Nanobody design against a Bacillaceae glutaredoxin family protein

The target is a glutaredoxin family protein from Bacillaceae, with the sequence: MNKKKLVMYSKDQCHLCKKAKEAVQPLLEEFDLIFEEIDIYQDDELIERYSLMIPVVEYEGEMLLYGQVTKDSLRKRLLKQMPID

The starting nanobody, numbered sequentially rather than by an antibody scheme, is: QVQLQESGGGLVQAGGSLRLSCAASGRVDDLFSMGWYRQAPGKERELVATIFDDGDIIYADSVRGRFTIARDNAKNTVYLQMNSLNPEDTAVYYCNAFKFLPRRPGPKPYWGQGTQVTVSS

Predicted structure:
Amino acid sequence: MNKKKLVMYSKDQCHLCKKAKEAVQPLLEEFDLIFEEIDIYQDDELIERYSLMIPVVEYEGEMLLYGQVTKDSLRKRLLKQMPID
Amino acid sequence: QVQLQESGGGLVQAGGSLRLSCAASGRVDDLFSMGWYRQAPGKERELVATIFDDGDIIYADSVRGRFTIARDNAKNTVYLQMNSLNPEDTAVYYCNAFKFLPRRPGPKPYWGQGTQVTVSS
């Protein structure tokens, strides 16, 4: 089974990250996706790269959105990454 | 290799308006997003508005309905129209751009020097 993956870069005590996680939940079932959350404070490179952007949501290595993530905005971006034909 | 230049900041009375501009130069053909962050004294830098490469726009809740971001594709310039300003909007406003680098996870951030916006009561 080769389910596609959403990855969210986040941290603890992050209000926007909590809202983004809520926005992601219904899309996981709609698009049959695996979800992985990564705490950027585990890695100094991740802190340097993402600390001002979190939450950052990626689909299969491609960034979809960052900062303020809503279900509708994320869904629109997901659909652009998927083949039409 | 992206350079960002802000302009349009200044002093304004509460209830007033300002329009910020940010011109991008250098290798700008593949920018993922352009937008604005702000930082008030003693606070963390926060997202204000972002316009993505496909035209999608995101606003922070605190500015929704009052601020409008727009992009001039011909000039690689983004604008932030700020209406109904209040003293809580006082901050240094930073232009930001992200450029996707296929060899690395996530886009690389570029920042302007910042422009001061001060809203007097």

All structures and outcomes here come from computer modelling, and none has been tested experimentally.

Round 1 makes F52R+D56Y in CDR2, and predicted affinity decreases. In the parent sequence, F52 lies against target L65, Y66 and R77, while D56 forms a salt bridge with target K76. The variant cannot be placed reliably, but adding a positive charge and removing a negative one plausibly suits this basic patch poorly.

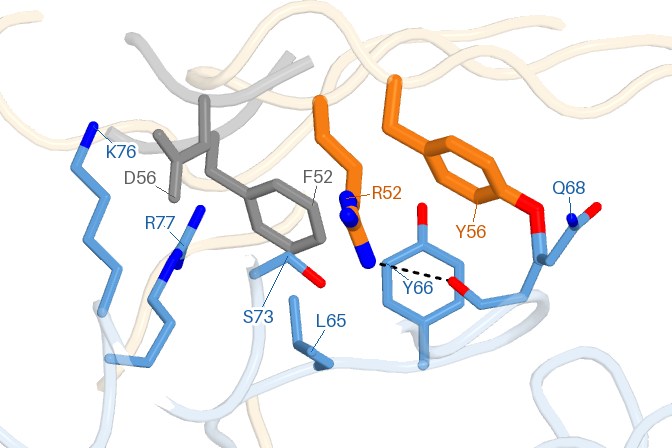
F52R+D56Y near target L65, Y66, K76 and R77, with old side chains gray, new ones orange and target residues blue. The close-ups each come from a single predicted structure, whose polar contacts are dashed; the text counts only contacts that most of the models share.

Round 2 tries D53P+D56S, also in CDR2, and predicted affinity decreases. The pair removes the carboxylates that bridge to target R77 and K76, and proline may also distort the loop. The modelled binding mode is too uncertain to separate these effects.

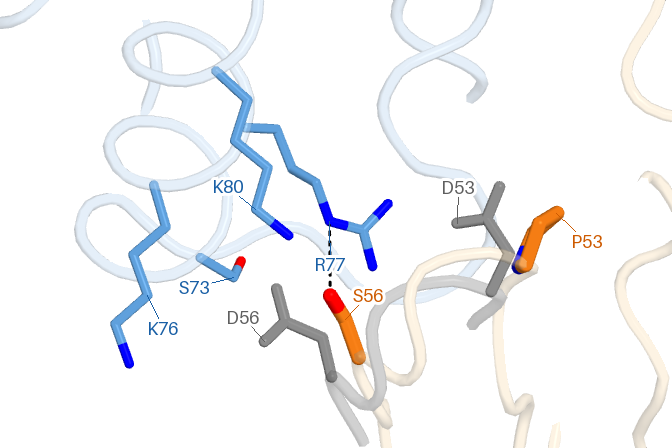
D53P+D56S beside target K76, R77 and K80.

With T50Q in CDR2 and G106T in CDR3, round 3 decreases predicted affinity. Binder T50 only grazes target Y66, and binder G106 only grazes target Y50. Such faint contacts do not explain the result, and the variant has no dependable pose.

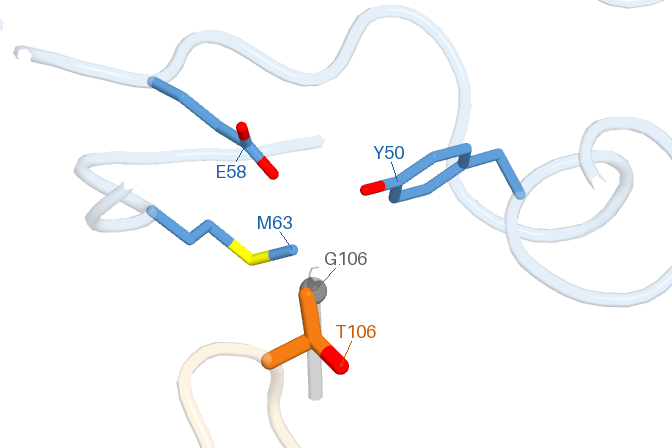
G106T near target Y50, E58 and M63.

Round 4 introduces F32V+F52S, and predicted affinity decreases. The parent's CDR1 F32 covers target M63 and Y66, and its F52 meets Y66 as well. The new placement is uncertain, but trading both rings for small side chains probably leaves this hydrophobic strand poorly covered.

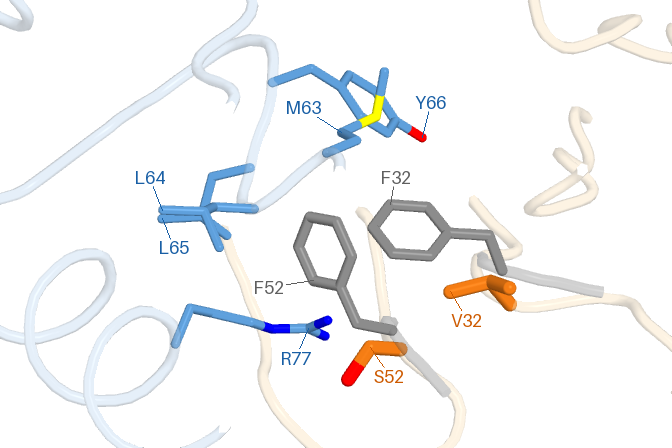
F32V+F52S, laid onto the parent's pose, near target M63, L65, Y66 and R77.

In round 5, the CDR3 pair G106S+P107M decreases predicted affinity. Binder P107 normally rests on target M53 and M63. Methionine is also hydrophobic, so the loss may come from changing the shape of a glycine-proline segment, though no trustworthy pose emerges to show it.

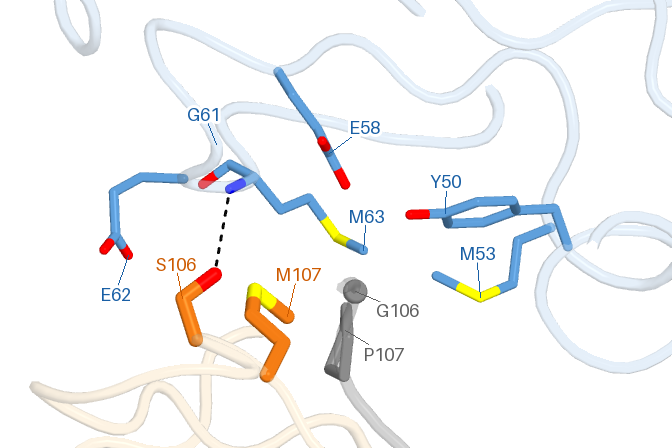
G106S+P107M near target Y50, M53 and M63.

Round 6 pairs S33R in CDR1 with I58Q in CDR2, and predicted affinity decreases. Binder S33 sits against target Y66 and hydrogen bonds to it, while I58 touches target Q68. Arginine may be too large for the serine's place, although the variant's position is unresolved.

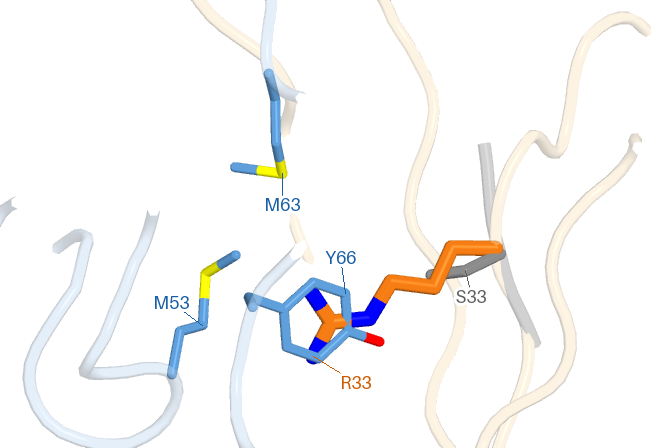
S33R, laid onto the parent's pose, near target M53, M63 and Y66.

Round 7 tests I58S+P105G, and predicted affinity increases. Binder S58 still touches target Q68. In CDR3, G105 gives up proline's packing on target R49 but keeps the backbone hydrogen bond to it. Binder F100 now reaches target E62, and P107 reaches target Y50, so a more flexible loop may be settling closer. Both edits enter the parent sequence.

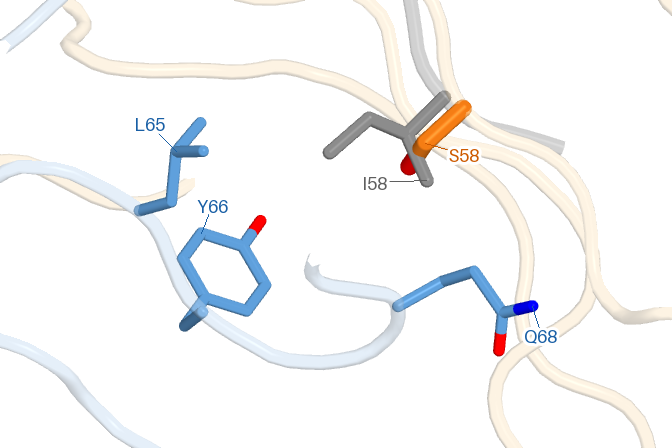
I58S beside target L65, Y66 and Q68.

For S33V+N96S in round 8, predicted affinity decreases sharply. Valine lacks the hydroxyl with which binder S33 bonds to target Y66, whereas N96 in CDR3 only brushes that tyrosine. The missing bond is the likelier cause, but this is an inference without a reliable pose.

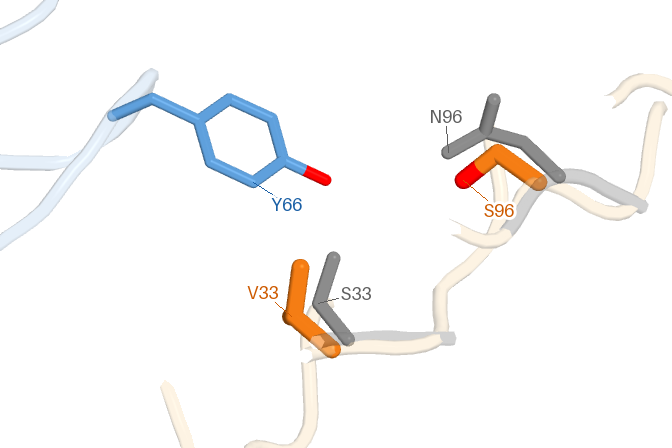
S33V+N96S beside target Y66.

Round 9 makes F52Y+F100L, and predicted affinity increases substantially. Binder Y52 keeps the ring against target L65 and Y66, reaches R77, and adds a hydrogen bond to the Y66 backbone. In CDR3, L100 stays on target M63 but leaves E62. Binder D56 gains salt bridges to target R77 and K80, and T50 settles on Y66, while framework Y37 stops packing against target L52. The added hydroxyl is an attractive explanation, since it can bond to a strand backbone without sacrificing the ring, but it is not tested alone. Both edits carry forward.

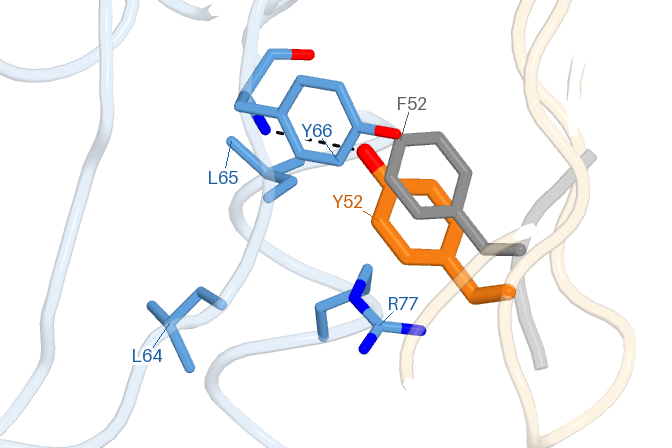
F52Y against target L64, L65, Y66 and R77.

Round 10 puts charges into CDR3 with G105D+P107R, and predicted affinity decreases steeply. Binder D105 lands near the like charge of target E45. R107 forms a salt bridge with target E58 and a hydrogen bond to the G61 backbone, but abandons proline's packing on R49, Y50, M53 and M63. Binder Y37 also loses its bond to the target L52 backbone, and L47 and F98 leave target Y66. The new polar contacts apparently cannot offset these costs.

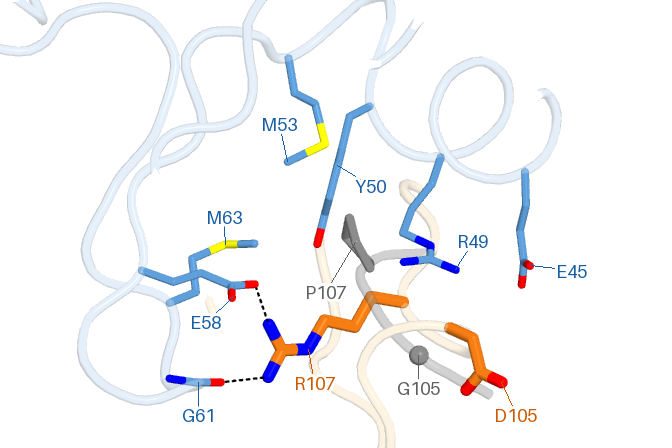
G105D+P107R among target E45, R49, Y50, M53, E58, G61 and M63.

Y52H+P107Y, in round 11, brings a large decrease in predicted affinity. Binder H52 still meets target Y66 and R77, but loses L65 and the backbone hydrogen bond, perhaps because it is shorter than tyrosine. Y107 keeps target Y50, M53 and M63 but misses R49. Binder D56 also loses its bridge to target K80, and L47 slips off Y66 and G67.

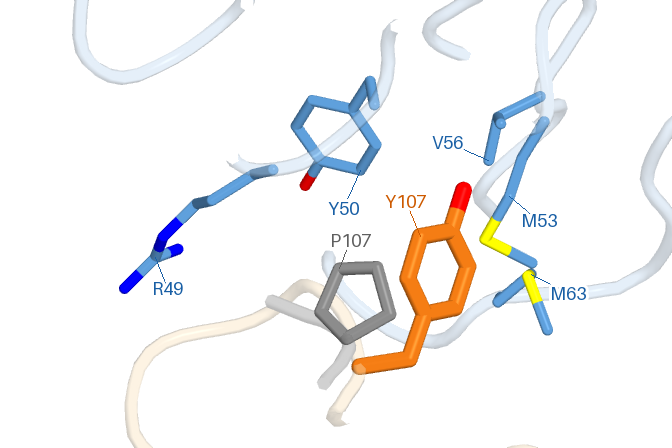
P107Y near target R49, Y50, M53 and M63.

Round 12 tries D56W+L100I, and predicted affinity is essentially unchanged. Binder W56 exchanges the salt bridges to target K76, R77 and K80 for packing on S73 and K76, while I100 holds target M63 as leucine does. Tryptophan's broad surface may compensate, helped by binder D54 packing against K80, so the charge at position 56 seems replaceable here. The parent sequence stays as it is.

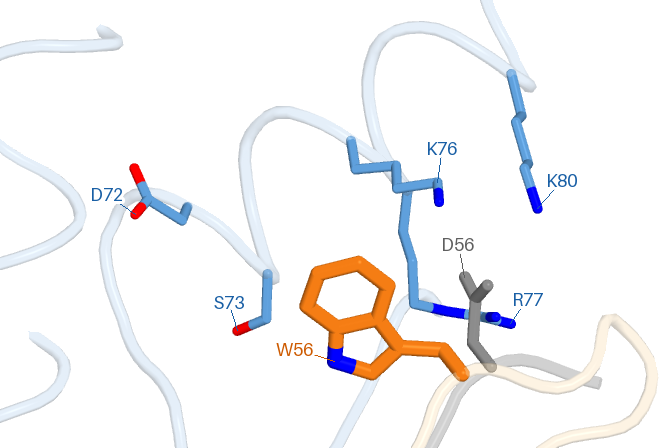
D56W beside target S73, K76, R77 and K80.

Round 13 introduces G106W+P109S in CDR3, and predicted affinity increases. Where glycine hardly reaches target R49, W106 packs against it, and an indole is a good partner for an arginine side chain. Binder position 109 has no stable contact before or after, though it could affect loop shape. Both edits are kept, despite binder L47 losing contact with target Y66.

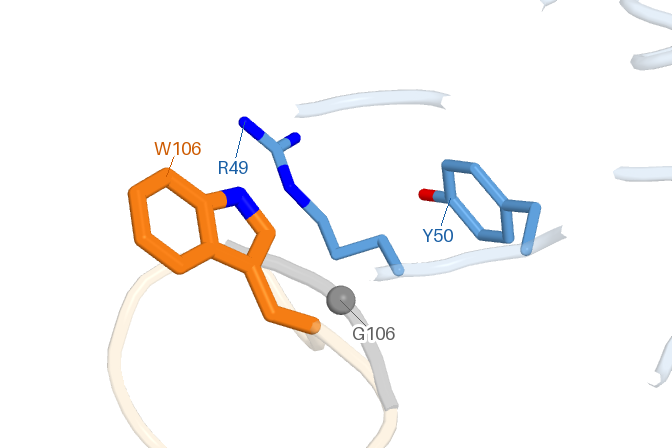
G106W beside target R49 and Y50.

With F98L+P107I in round 14, predicted affinity decreases. In CDR3, L98 retains phenylalanine's contacts with target M53 and Y66, but offers less surface. I107 loses target M63, and neighboring W106 comes off target R49. Although binder Y37 and L47 regain some packing, the loop appears to fit less well.

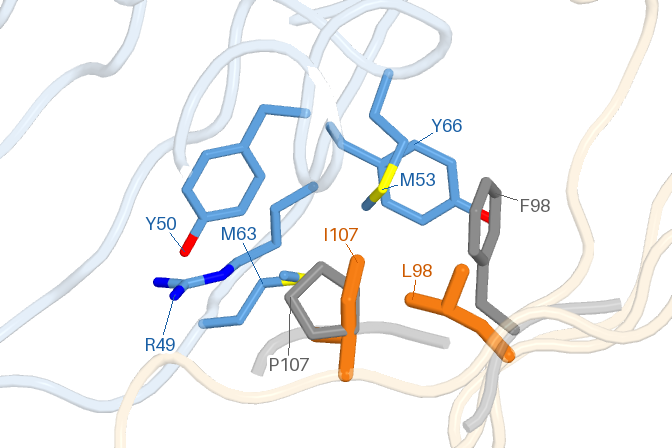
F98L+P107I near target R49, Y50, M53, M63 and Y66.

Round 15 makes D53Y+F98Y, and predicted affinity increases. Binder D53 has no lasting contact by now, and tyrosine there only skims target R77. Y98 sits on target M53 and Y66 just as phenylalanine does. In the framework, Y37 regains packing on target L52 and L47 moves from G67 to Y66, while D61 loses its hydrogen bond to Q68. These shifts do not clearly explain the gain. Both edits join the parent sequence.

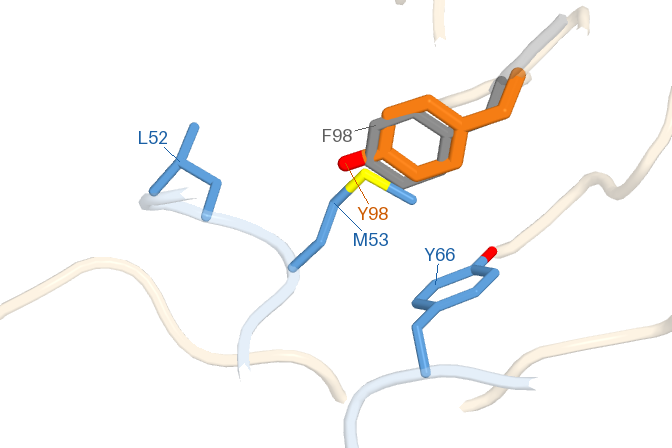
F98Y near target L52, M53 and Y66.

In round 16, T50F+Y52V decreases predicted affinity markedly. Binder F50 extends threonine's contact with target Y66 to L65, but V52 touches only R77, giving up the strand packing and the backbone hydrogen bond. Binder D54 gains a bridge to target K76, while D54 and D56 both lose contacts with K80. A ring at binder position 50 does not appear to substitute for one at 52.

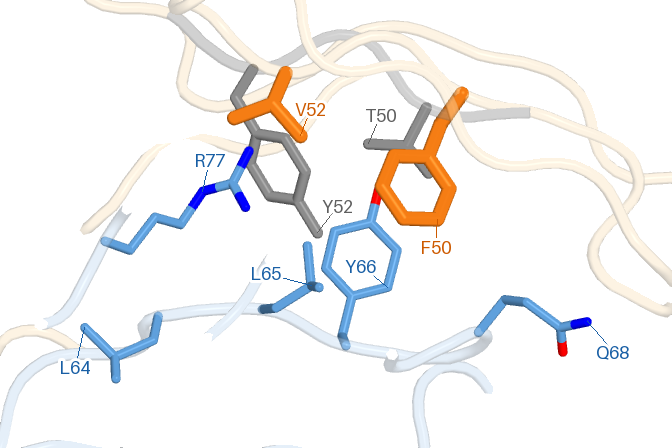
T50F+Y52V near target L65, Y66, Q68 and R77.

Round 17 combines Y53D+P107I, and predicted affinity decreases greatly. The pair removes binder Y53's light touch on target R77 and replaces the proline nestled among target R49, Y50, M53 and M63. No credible pose remains. Since earlier parents accommodate D53, suspicion falls on P107I, as in round 14, although it is never isolated.

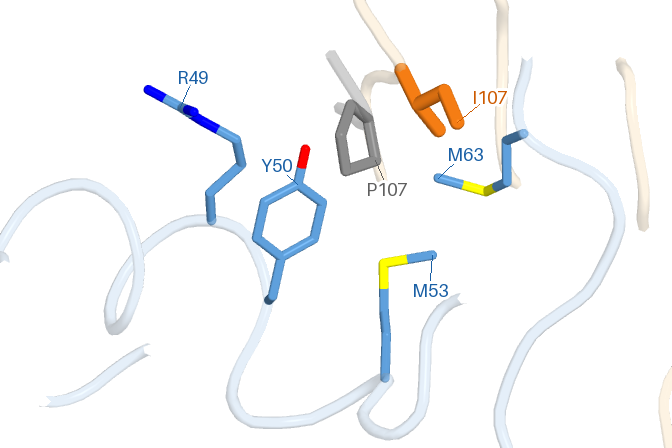
P107I, laid onto the parent's pose, near target R49, Y50, M53 and M63.

The best design is the one from round 15, carrying F52Y+D53Y+I58S+F98Y+F100L+P105G+G106W+P109S. Its interface is confidently modelled, and its predicted affinity is far above that of the starting nanobody. Its sequence is: QVQLQESGGGLVQAGGSLRLSCAASGRVDDLFSMGWYRQAPGKERELVATIYYDGDISYADSVRGRFTIARDNAKNTVYLQMNSLNPEDTAVYYCNAYKLLPRRGWPKSYWGQGTQVTVSS

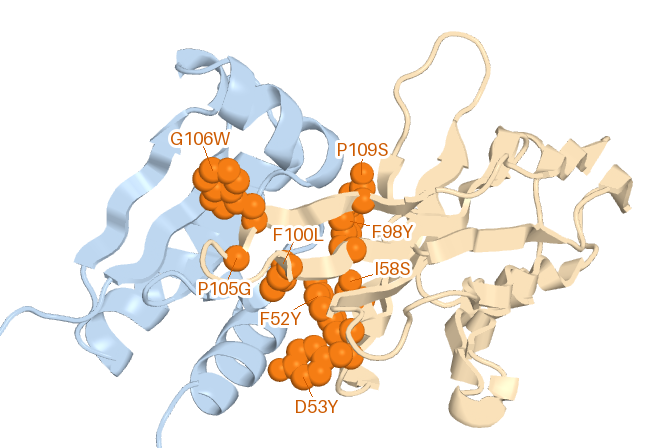
The final complex, with the target pale blue, the binder pale orange and side chains that differ from the start as orange spheres.

The predictions favor a binder that surrounds target Y66 and covers the nearby M53 and M63. Binder F32, Y52 and Y98 supply the aromatic rings, supported by L47, T50 and an aliphatic side chain at 100. Tyrosine suits position 52 best among the residues tried, combining packing with a backbone hydrogen bond, and position 33 appears to need a small hydrogen-bonding side chain such as serine. In CDR3, the favored arrangement is glycine at 105, tryptophan at 106 against target R49, and proline at 107. Framework Y37 and W111 hold target L52, and D61 pairs with target K19. Binder D54 and D56 complement the basic target helix bearing K76, R77 and K80, though tryptophan at 56 seems tolerated.

Because every edit is tested with a partner, these preferences remain inferences. The predictions argue against shrinking or charging binder position 52, replacing S33 or P107, placing an acid near target E45, and trading hydrophobic packing for a salt bridge at the edge of the site.